# A nanobody against tubulin-specific chaperone A

The target was tubulin-specific chaperone A from Sclerotiniaceae: MIVISRPSRHFLAKKVDELIRDFELLRPHKRVSSAEYRQAKKNLDGMMERLHAQINEDRETVERLRLRLPELEAAKIRAAENGDHESWNEIDREHQAISIRADRIAAEIHSMGRDIEKISILVIENDIM

The starting nanobody, numbered sequentially rather than by an antibody scheme, was: QVQLVESGGGLVQAGGSLRLSCAASGFTSSFYIMWWYRQAPGKEREWVAAIMWDLGWTWYADSVKGRFTISRDNAKNTVYLQMNSLKPEDTAVYYCNVRPFGGSVSTANYWGQGTQVTVSA

In silico complex, binder last:
Amino acid sequence: MIVISRPSRHFLAKKVDELIRDFELLRPHKRVSSAEYRQAKKNLDGMMERLHAQINEDRETVERLRLRLPELEAAKIRAAENGDHESWNEIDREHQAISIRADRIAAEIHSMGRDIEKISILVIENDIM
Amino acid sequence: QVQLVESGGGLVQAGGSLRLSCAASGFTSSFYIMWWYRQAPGKEREWVAAIMWDLGWTWYADSVKGRFTISRDNAKNTVYLQMNSLKPEDTAVYYCNVRPFGGSVSTANYWGQGTQVTVSA
Repeated sequence: MIVISRPSRHFLAKKVDELIRDFELLRPHKRVSSAEYRQAKKNLDGMMERLHAQINEDRETVERLRLRLPELEAAKIRAAENGDHESWNEIDREHQAISIRADRIAAEIHSMGRDIEKISILVIENDIM
Repeated sequence: QVQLVESGGGLVQAGGSLRLSCAASGFTSSFYIMWWYRQAPGKEREWVAAIMWDLGWTWYADSVKGRFTISRDNAKNTVYLQMNSLKPEDTAVYYCNVRPFGGSVSTANYWGQGTQVTVSA
């Protein structure tokens, strides 16, 4: 199976900002074109769907990564008990790498959630008005 | 066909509580946001609270934070709005709305009939 790399949070954040900017430029000029305004709204809705999908994938990834941490901690303890310093160091490096990656992805999940909230409020306030 | 039915409104004294329900039927999407709106006489309709269905994330308008709680029952396709510490300015017709993600008709116009909430001083 080919592993599909995770899209960069930087890329998604840039796209969110671009779509919000496009929508807000059209909002004050409703008469510019209702088709362009509706398309900008659809693009924001599509971005919410994209972010939602990414959050679900990332939640699964964080869960899998964090499940490895107790196993690695137990393995470090066993290596220490056996005086196996080489194994201890290798396991500790893996533990640190996994922990850092999981924490970073978890922070990105939170950031994407704030983007969904911002987009949804922006869109719905314009539907009401 | 999508249908939304609000219930639970009524007359209550200031400081009191009410729980509104919004039962949704006819939806097939798992990716949507449910909203509570309200409209007081002579005022524009405003959103009050929202919940993203499958993630359970919630948002509140500043005017109701700490007093209102939105929640869901997945098995019943129902959203609740628990309204505590009610004030006369909360008097309005309350509506629910469902907004699916994506698609050409994602500007959802699925509105219920509304339920009246009246808060007396």

All structures, gains and losses described here are computational estimates, not measurements.

## Around the target's H52 and I124

The first candidate, with F to L at position 31 and L to Y at position 55, was dropped, being predicted to bind worse than the starting design, the first incumbent. In CDR1, L31 kept the contact F31 had with the target's H52 and added M48. In CDR2, Y55 left the target's R59 to hydrogen-bond with H52 and touch I116. The pose shifted, however, and the binder's W47 lost the target's I121 and E125, which may have outweighed the gains.

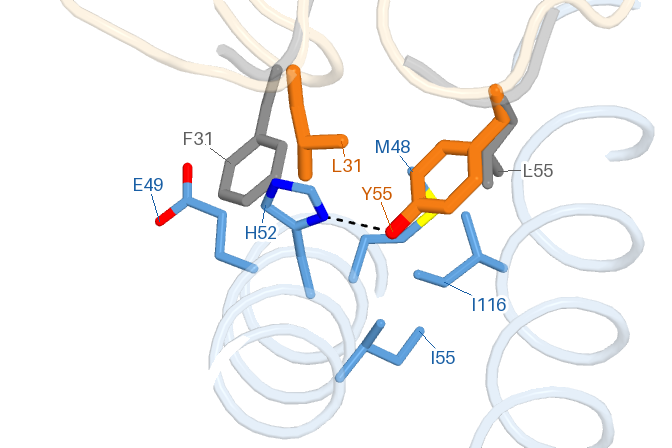
F to L at 31 and L to Y at 55 near target M48, H52 and I116, with the old binder laid onto the new pose, old side chains gray, new ones orange and target residues blue. These views use one predicted model apiece and draw its polar contacts as dashes; the description keeps to bonds found in a majority of the models.

The next candidate combined L to N at position 55 with F to L at position 101, and showed a large loss in predicted affinity. No reliable pose emerged. The binder's L55 had rested on the target's R59, and F101 in CDR3 on M48 and H52. Both edits reduced nonpolar surface, but their effects could not be separated.

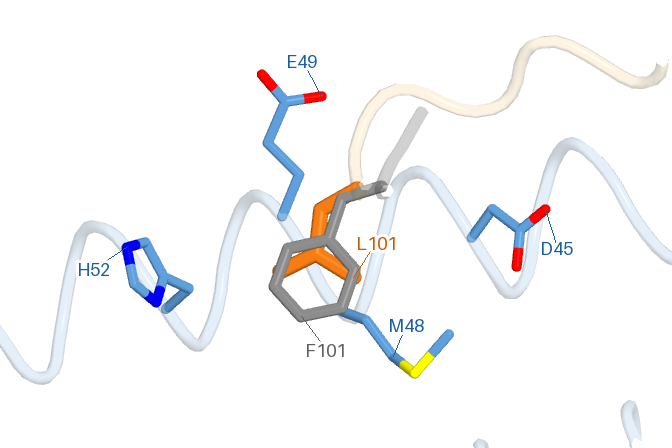
F to L at 101, with target D45, M48, E49 and H52.

Relative to the incumbent, W to D at position 35 with G to E at position 103 was predicted to bind far worse. The model could not place this binder confidently. Its W35 had covered the target's S120, I121 and I124, while G103 had no steady contact. Burying a carboxylate against isoleucines would be costly, although the glutamate may also have contributed.

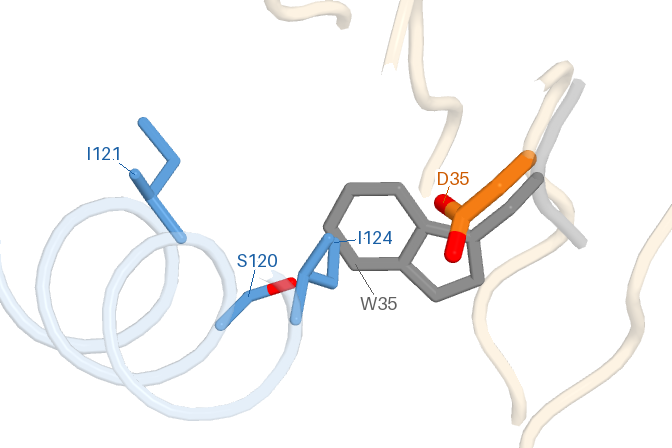
W to D at 35, with target S120, I121 and I124.

Where L to T at position 55 was made alone, predicted affinity slipped. Threonine still touched the target's R59, but the binder's W59 lost its hydrogen bond to the target's E117. The shorter, more polar side chain may have seated CDR2 less well.

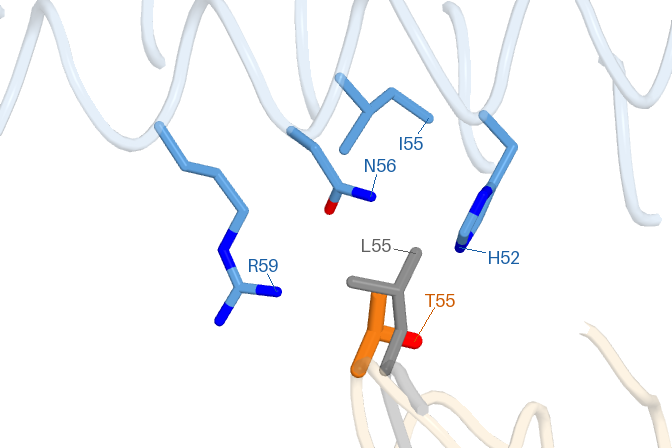
L to T at 55, with target H52, I55, N56 and R59.

The candidate with I to Q at position 33 and L to V at position 55 was dropped for weaker predicted binding. The binder's I33 had only grazed the target's S120, and valine shortened the side chain facing the target's R59. Without a dependable pose, the loss could not be traced to either edit.

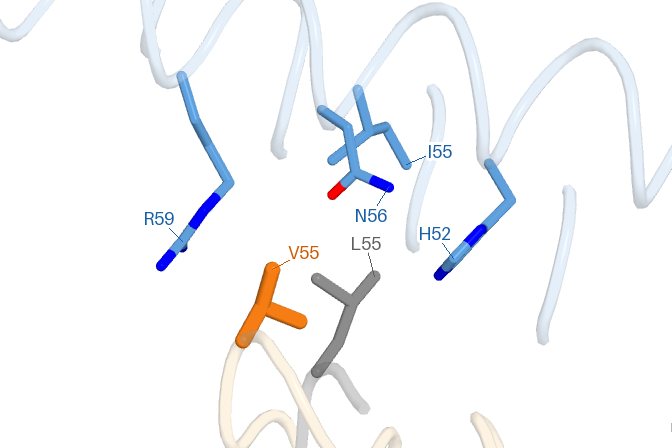
L to V at 55, with target H52, I55, N56 and R59.

## The CDR loops on the target's helices

The edit F to R at position 101 brought a large loss in predicted affinity. It left no credible pose. The phenyl ring had lain against the target's M48 and H52, and a flexible, charged side chain probably replaced that packing poorly, even with acidic residues nearby.

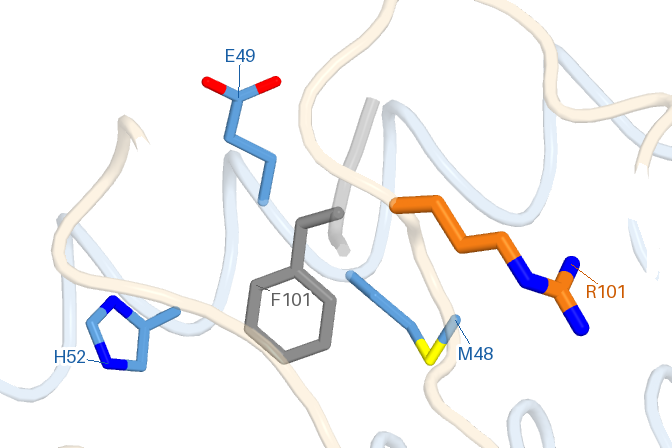
F to R at 101, laid onto the earlier design's pose, with target M48, E49 and H52.

Relative to the incumbent, M to N at position 52 was expected to bind far worse. This CDR2 methionine had packed against the target's I116, and without it the pose became uncertain. Asparagine is shorter, and its amide needs hydrogen-bond partners that an isoleucine side chain cannot supply.

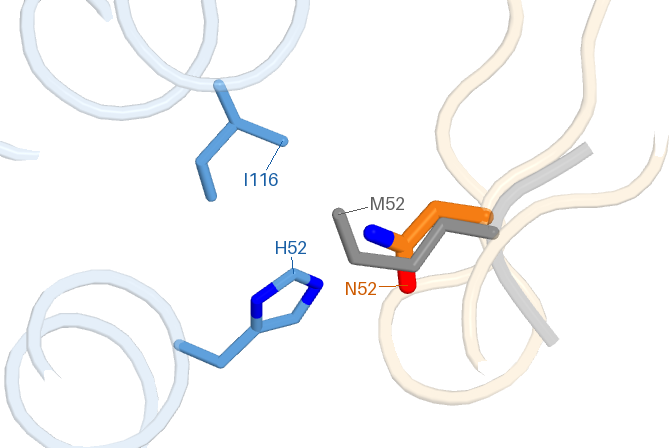
M to N at 52, with target H52 and I116.

Where F to L at position 31 accompanied R to N at position 99, predicted affinity fell steeply. No convincing complex was modelled. The binder's F31 had touched the target's H52, and R99 in CDR3 had formed salt bridges with D45 and D127. Asparagine's short reach was a plausible cause, but the edit at 31 clouded the attribution.

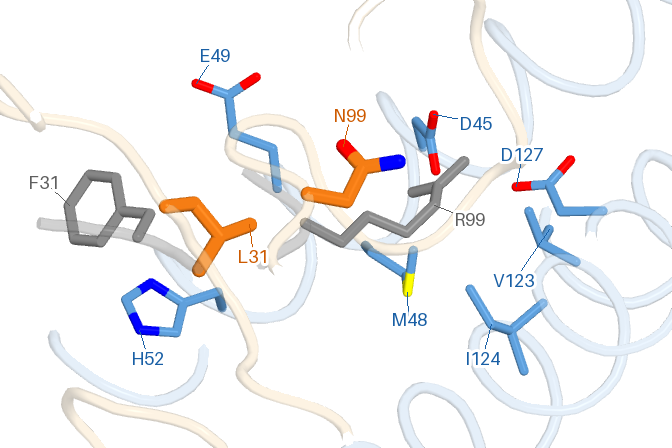
R to N at 99 and F to L at 31, laid onto the earlier design's pose, with target D45, H52 and D127.

The candidate with W to Y at position 35 and G to T at position 102 was dropped, as it was computed to bind worse. The smaller ring at 35 kept the target's S120 and I124 but lost I121. The binder's T102 made a backbone hydrogen bond to the target's E49, which glycine had only brushed, while W47 lost its bond to the target's E125. The added bond apparently did not offset these losses.

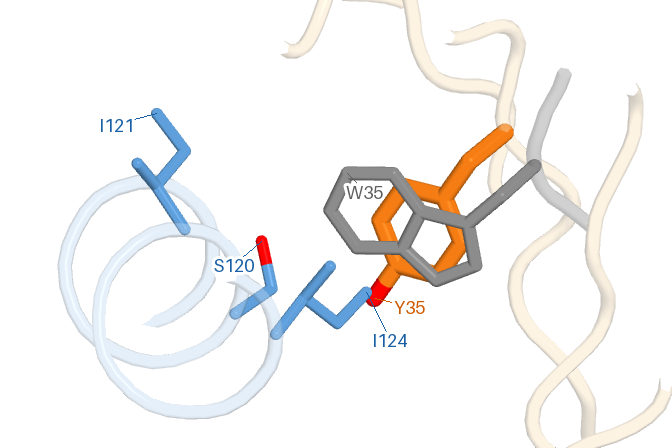
W to Y at 35, with target S120, I121 and I124.

The edit W to R at position 59 produced a large drop in predicted affinity. Tryptophan had packed on the target's I116 and E117 and hydrogen-bonded to E117. Arginine could in principle pair with that glutamate, yet no reliable pose appeared, suggesting that the broad ring mattered more than an opposite charge.

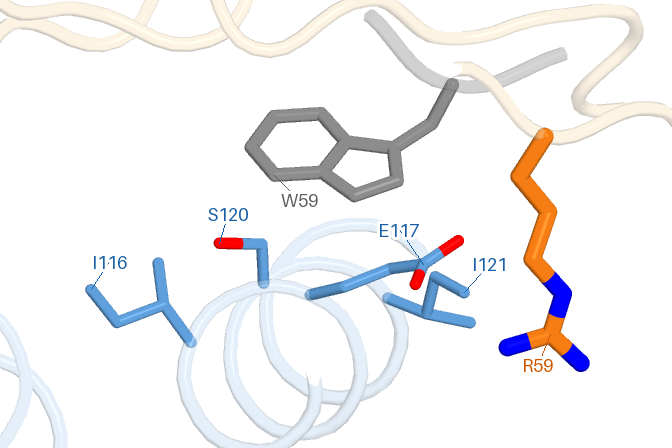
W to R at 59, with target I116, E117, S120 and I121.

## From the target's D45 to D127

Relative to the incumbent, R to Y at position 99 was predicted to bind better. Tyrosine gave up the salt bridges to the target's D45 and D127, but hydrogen-bonded to K41 and D45 and packed on D45 and V123. The binder's W59 also gained the target's I121 while losing its bond to E117. Exposed salt bridges often contribute little, so a ring offering both packing and a polar tip may have suited this site better. This candidate became the incumbent.

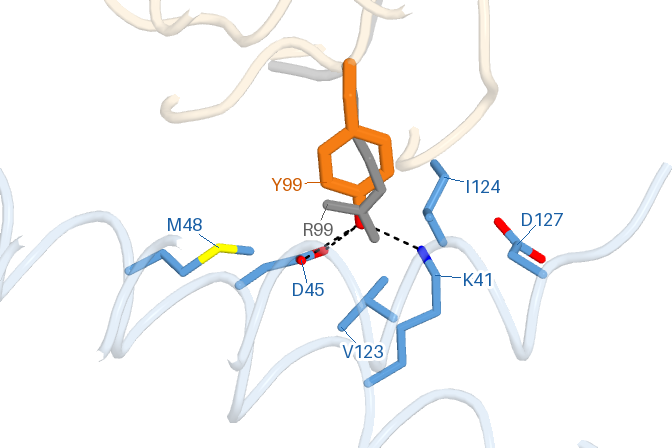
R to Y at 99, with target K41, D45, V123 and D127.

Where W to M at position 57 joined G to S at position 102, predicted affinity climbed. M57 in CDR2 kept the target's I55 and G113 but released I109, and S102 only skimmed the target's K42, D45, G46 and E49. The binder's R45 gained the target's I128, while its L55 gained the target's I55 and traded packing on R59 for a backbone hydrogen bond. The binder's W47 and W59 lost their links to E125 and I121, respectively. Neither edit could be credited alone, and both joined Y99 in the new incumbent.

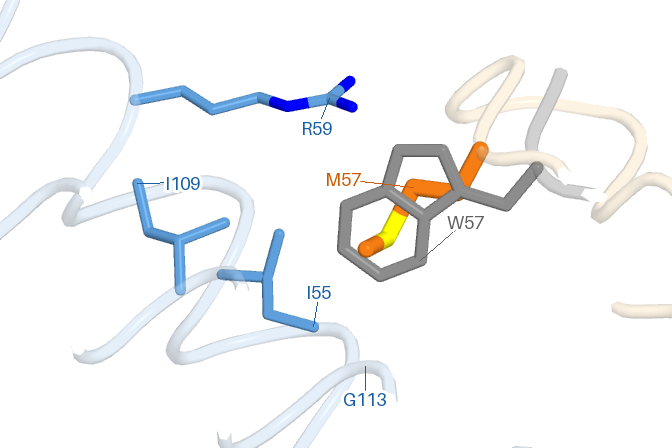
W to M at 57, with target I55, R59, I109 and G113.

The candidate with N to D at position 109 was dropped, with far weaker predicted binding. This CDR3 asparagine had hydrogen-bonded to the target's D127, whereas aspartate made no steady contact, plausibly because it lacked a donor and met a like charge. The pose shifted, and the binder's W59 lost the target's G113 and I116.

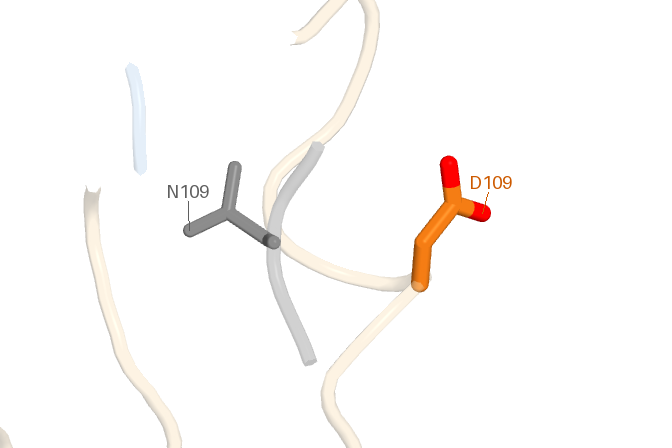
N to D at 109, with the old binder laid onto the new pose and no target residue close enough to draw.

Pairing Y to T at position 99 with N to R at position 109 gave a large loss in predicted affinity. Y99 had by now spanned the target's D45, M48, S120, V123 and I124, and N109 had held D127. Neither replacement kept a stable contact, and the pose moved. Threonine was probably too short to fill the ring's place.

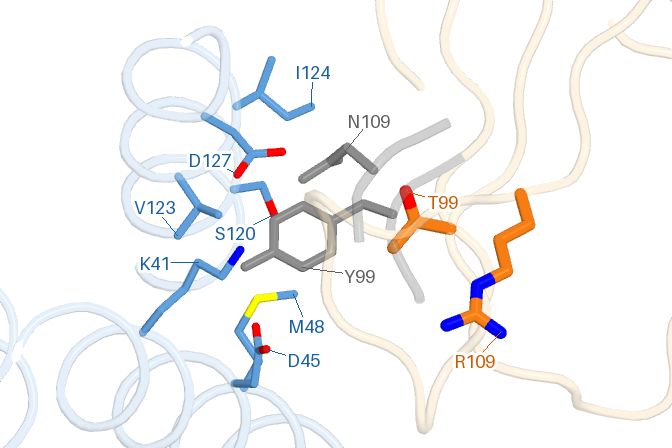
Y to T at 99 and N to R at 109, with target D45, M48, V123 and D127.

## CDR2 and CDR3 across the helical face

Relative to the incumbent, W to R at position 59 with G to R at position 103 was predicted to bind far worse. No trustworthy pose remained. The binder's W59 had covered the target's G113, I116 and E117 and bonded to the G113 backbone, while G103 had made a backbone hydrogen bond to E49. The earlier result at 59 suggested that losing tryptophan could suffice to explain this.

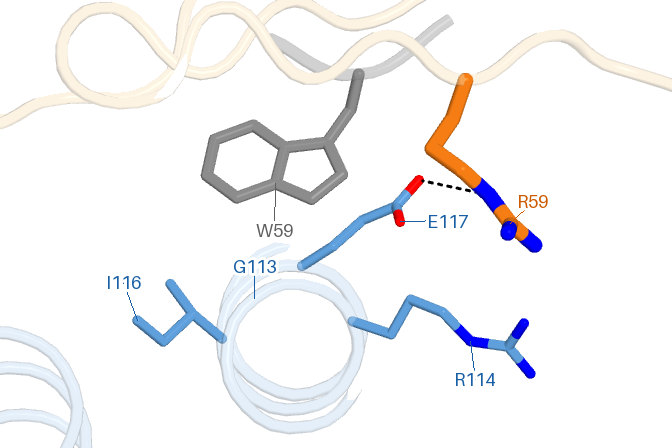
W to R at 59, with target G113, R114, I116 and E117.

Where N to R at position 109 was made alone, predicted affinity slipped. Despite its complementary charge, arginine did not engage the target's D127, and the binder's R45 lost I128. With both aspartate and arginine faring worse, the site seemed to favor a short, neutral donor. The milder loss here also implicated T99 in the earlier pairing.

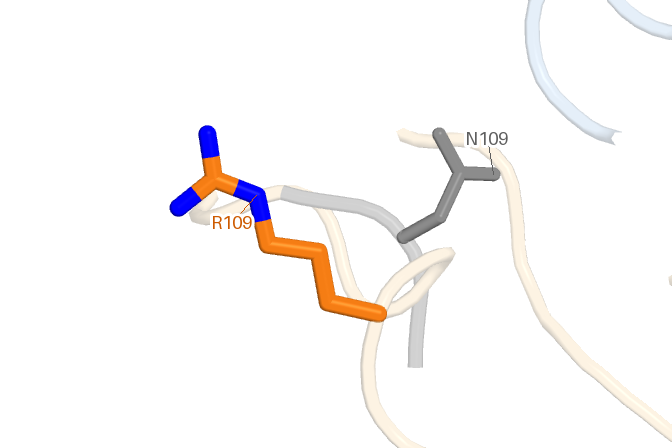
N to R at 109, with the old binder laid onto the new pose and no target residue near enough to show.

The candidate with Y to I at position 99 was dropped, being computed to bind far worse. It had no well-defined pose. Isoleucine lacked both the hydroxyl that bonded to the target's D45 and the flat ring lying among M48, V123 and I124, so hydrophobicity alone appeared insufficient.

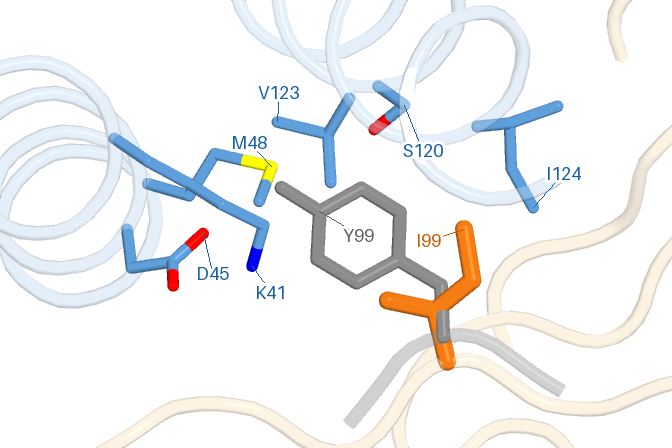
Y to I at 99, with target D45, M48, V123 and I124.

Combining L to I at position 55 with F to L at position 101 lowered predicted affinity. The new isoleucine touched the target's I55 and R59 but lost H52, N56 and the backbone bond to R59. L101 kept the target's M48 and gained H52, but gave up D45 and E49. The binder's M57 and Y99 also lost packing, suggesting that these conservative edits together loosened the fit.

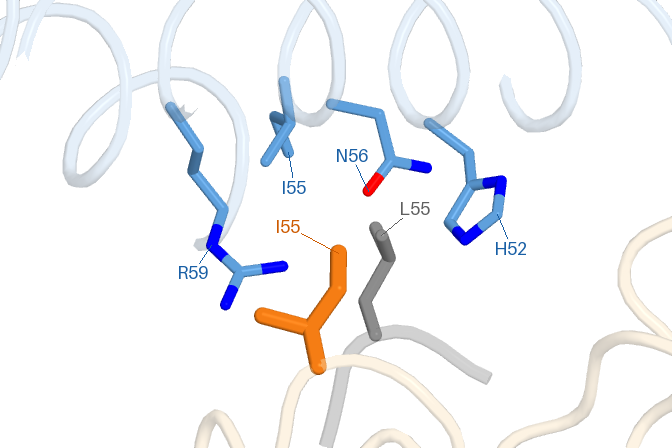
L to I at 55, with target H52, I55, N56 and R59.

## The whole interface

The best design carried R to Y at position 99, W to M at position 57 and G to S at position 102. It was predicted to bind far better than the start, with a confidently modelled interface.

Its sequence was: QVQLVESGGGLVQAGGSLRLSCAASGFTSSFYIMWWYRQAPGKEREWVAAIMWDLGMTWYADSVKGRFTISRDNAKNTVYLQMNSLKPEDTAVYYCNVYPFSGSVSTANYWGQGTQVTVSA

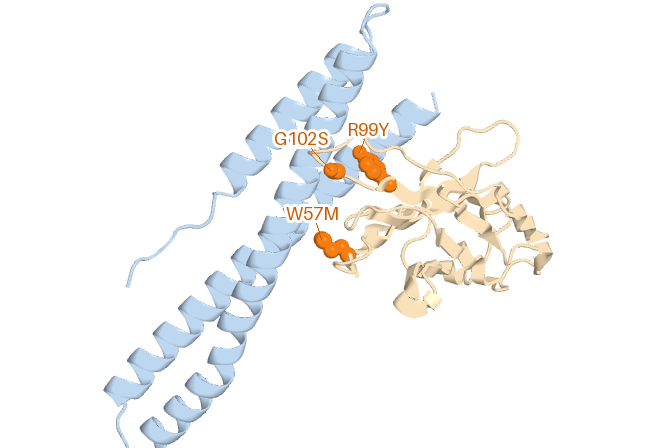
The final complex, with the target pale blue, the binder pale orange and the side chains that differ from the start as orange spheres.

The predictions favored large nonpolar and aromatic side chains across the target's helices. In the binder, these were W35 over the target's I121 and I124, M52 and W59 against I116, F101 on M48, and leucine at 55 beside H52 and I55. Position 99 did best with tyrosine, combining packing with a hydrogen bond to the target's D45, and position 109 with asparagine, bonding to D127. M57 and S102 were supported only as a pair.

The predictions argued against shrinking these packing residues or putting charges in their place. Nearby acidic residues on the target did not justify arginine, which fared worse than tryptophan at binder position 59, tyrosine at 99, phenylalanine at 101 and asparagine at 109.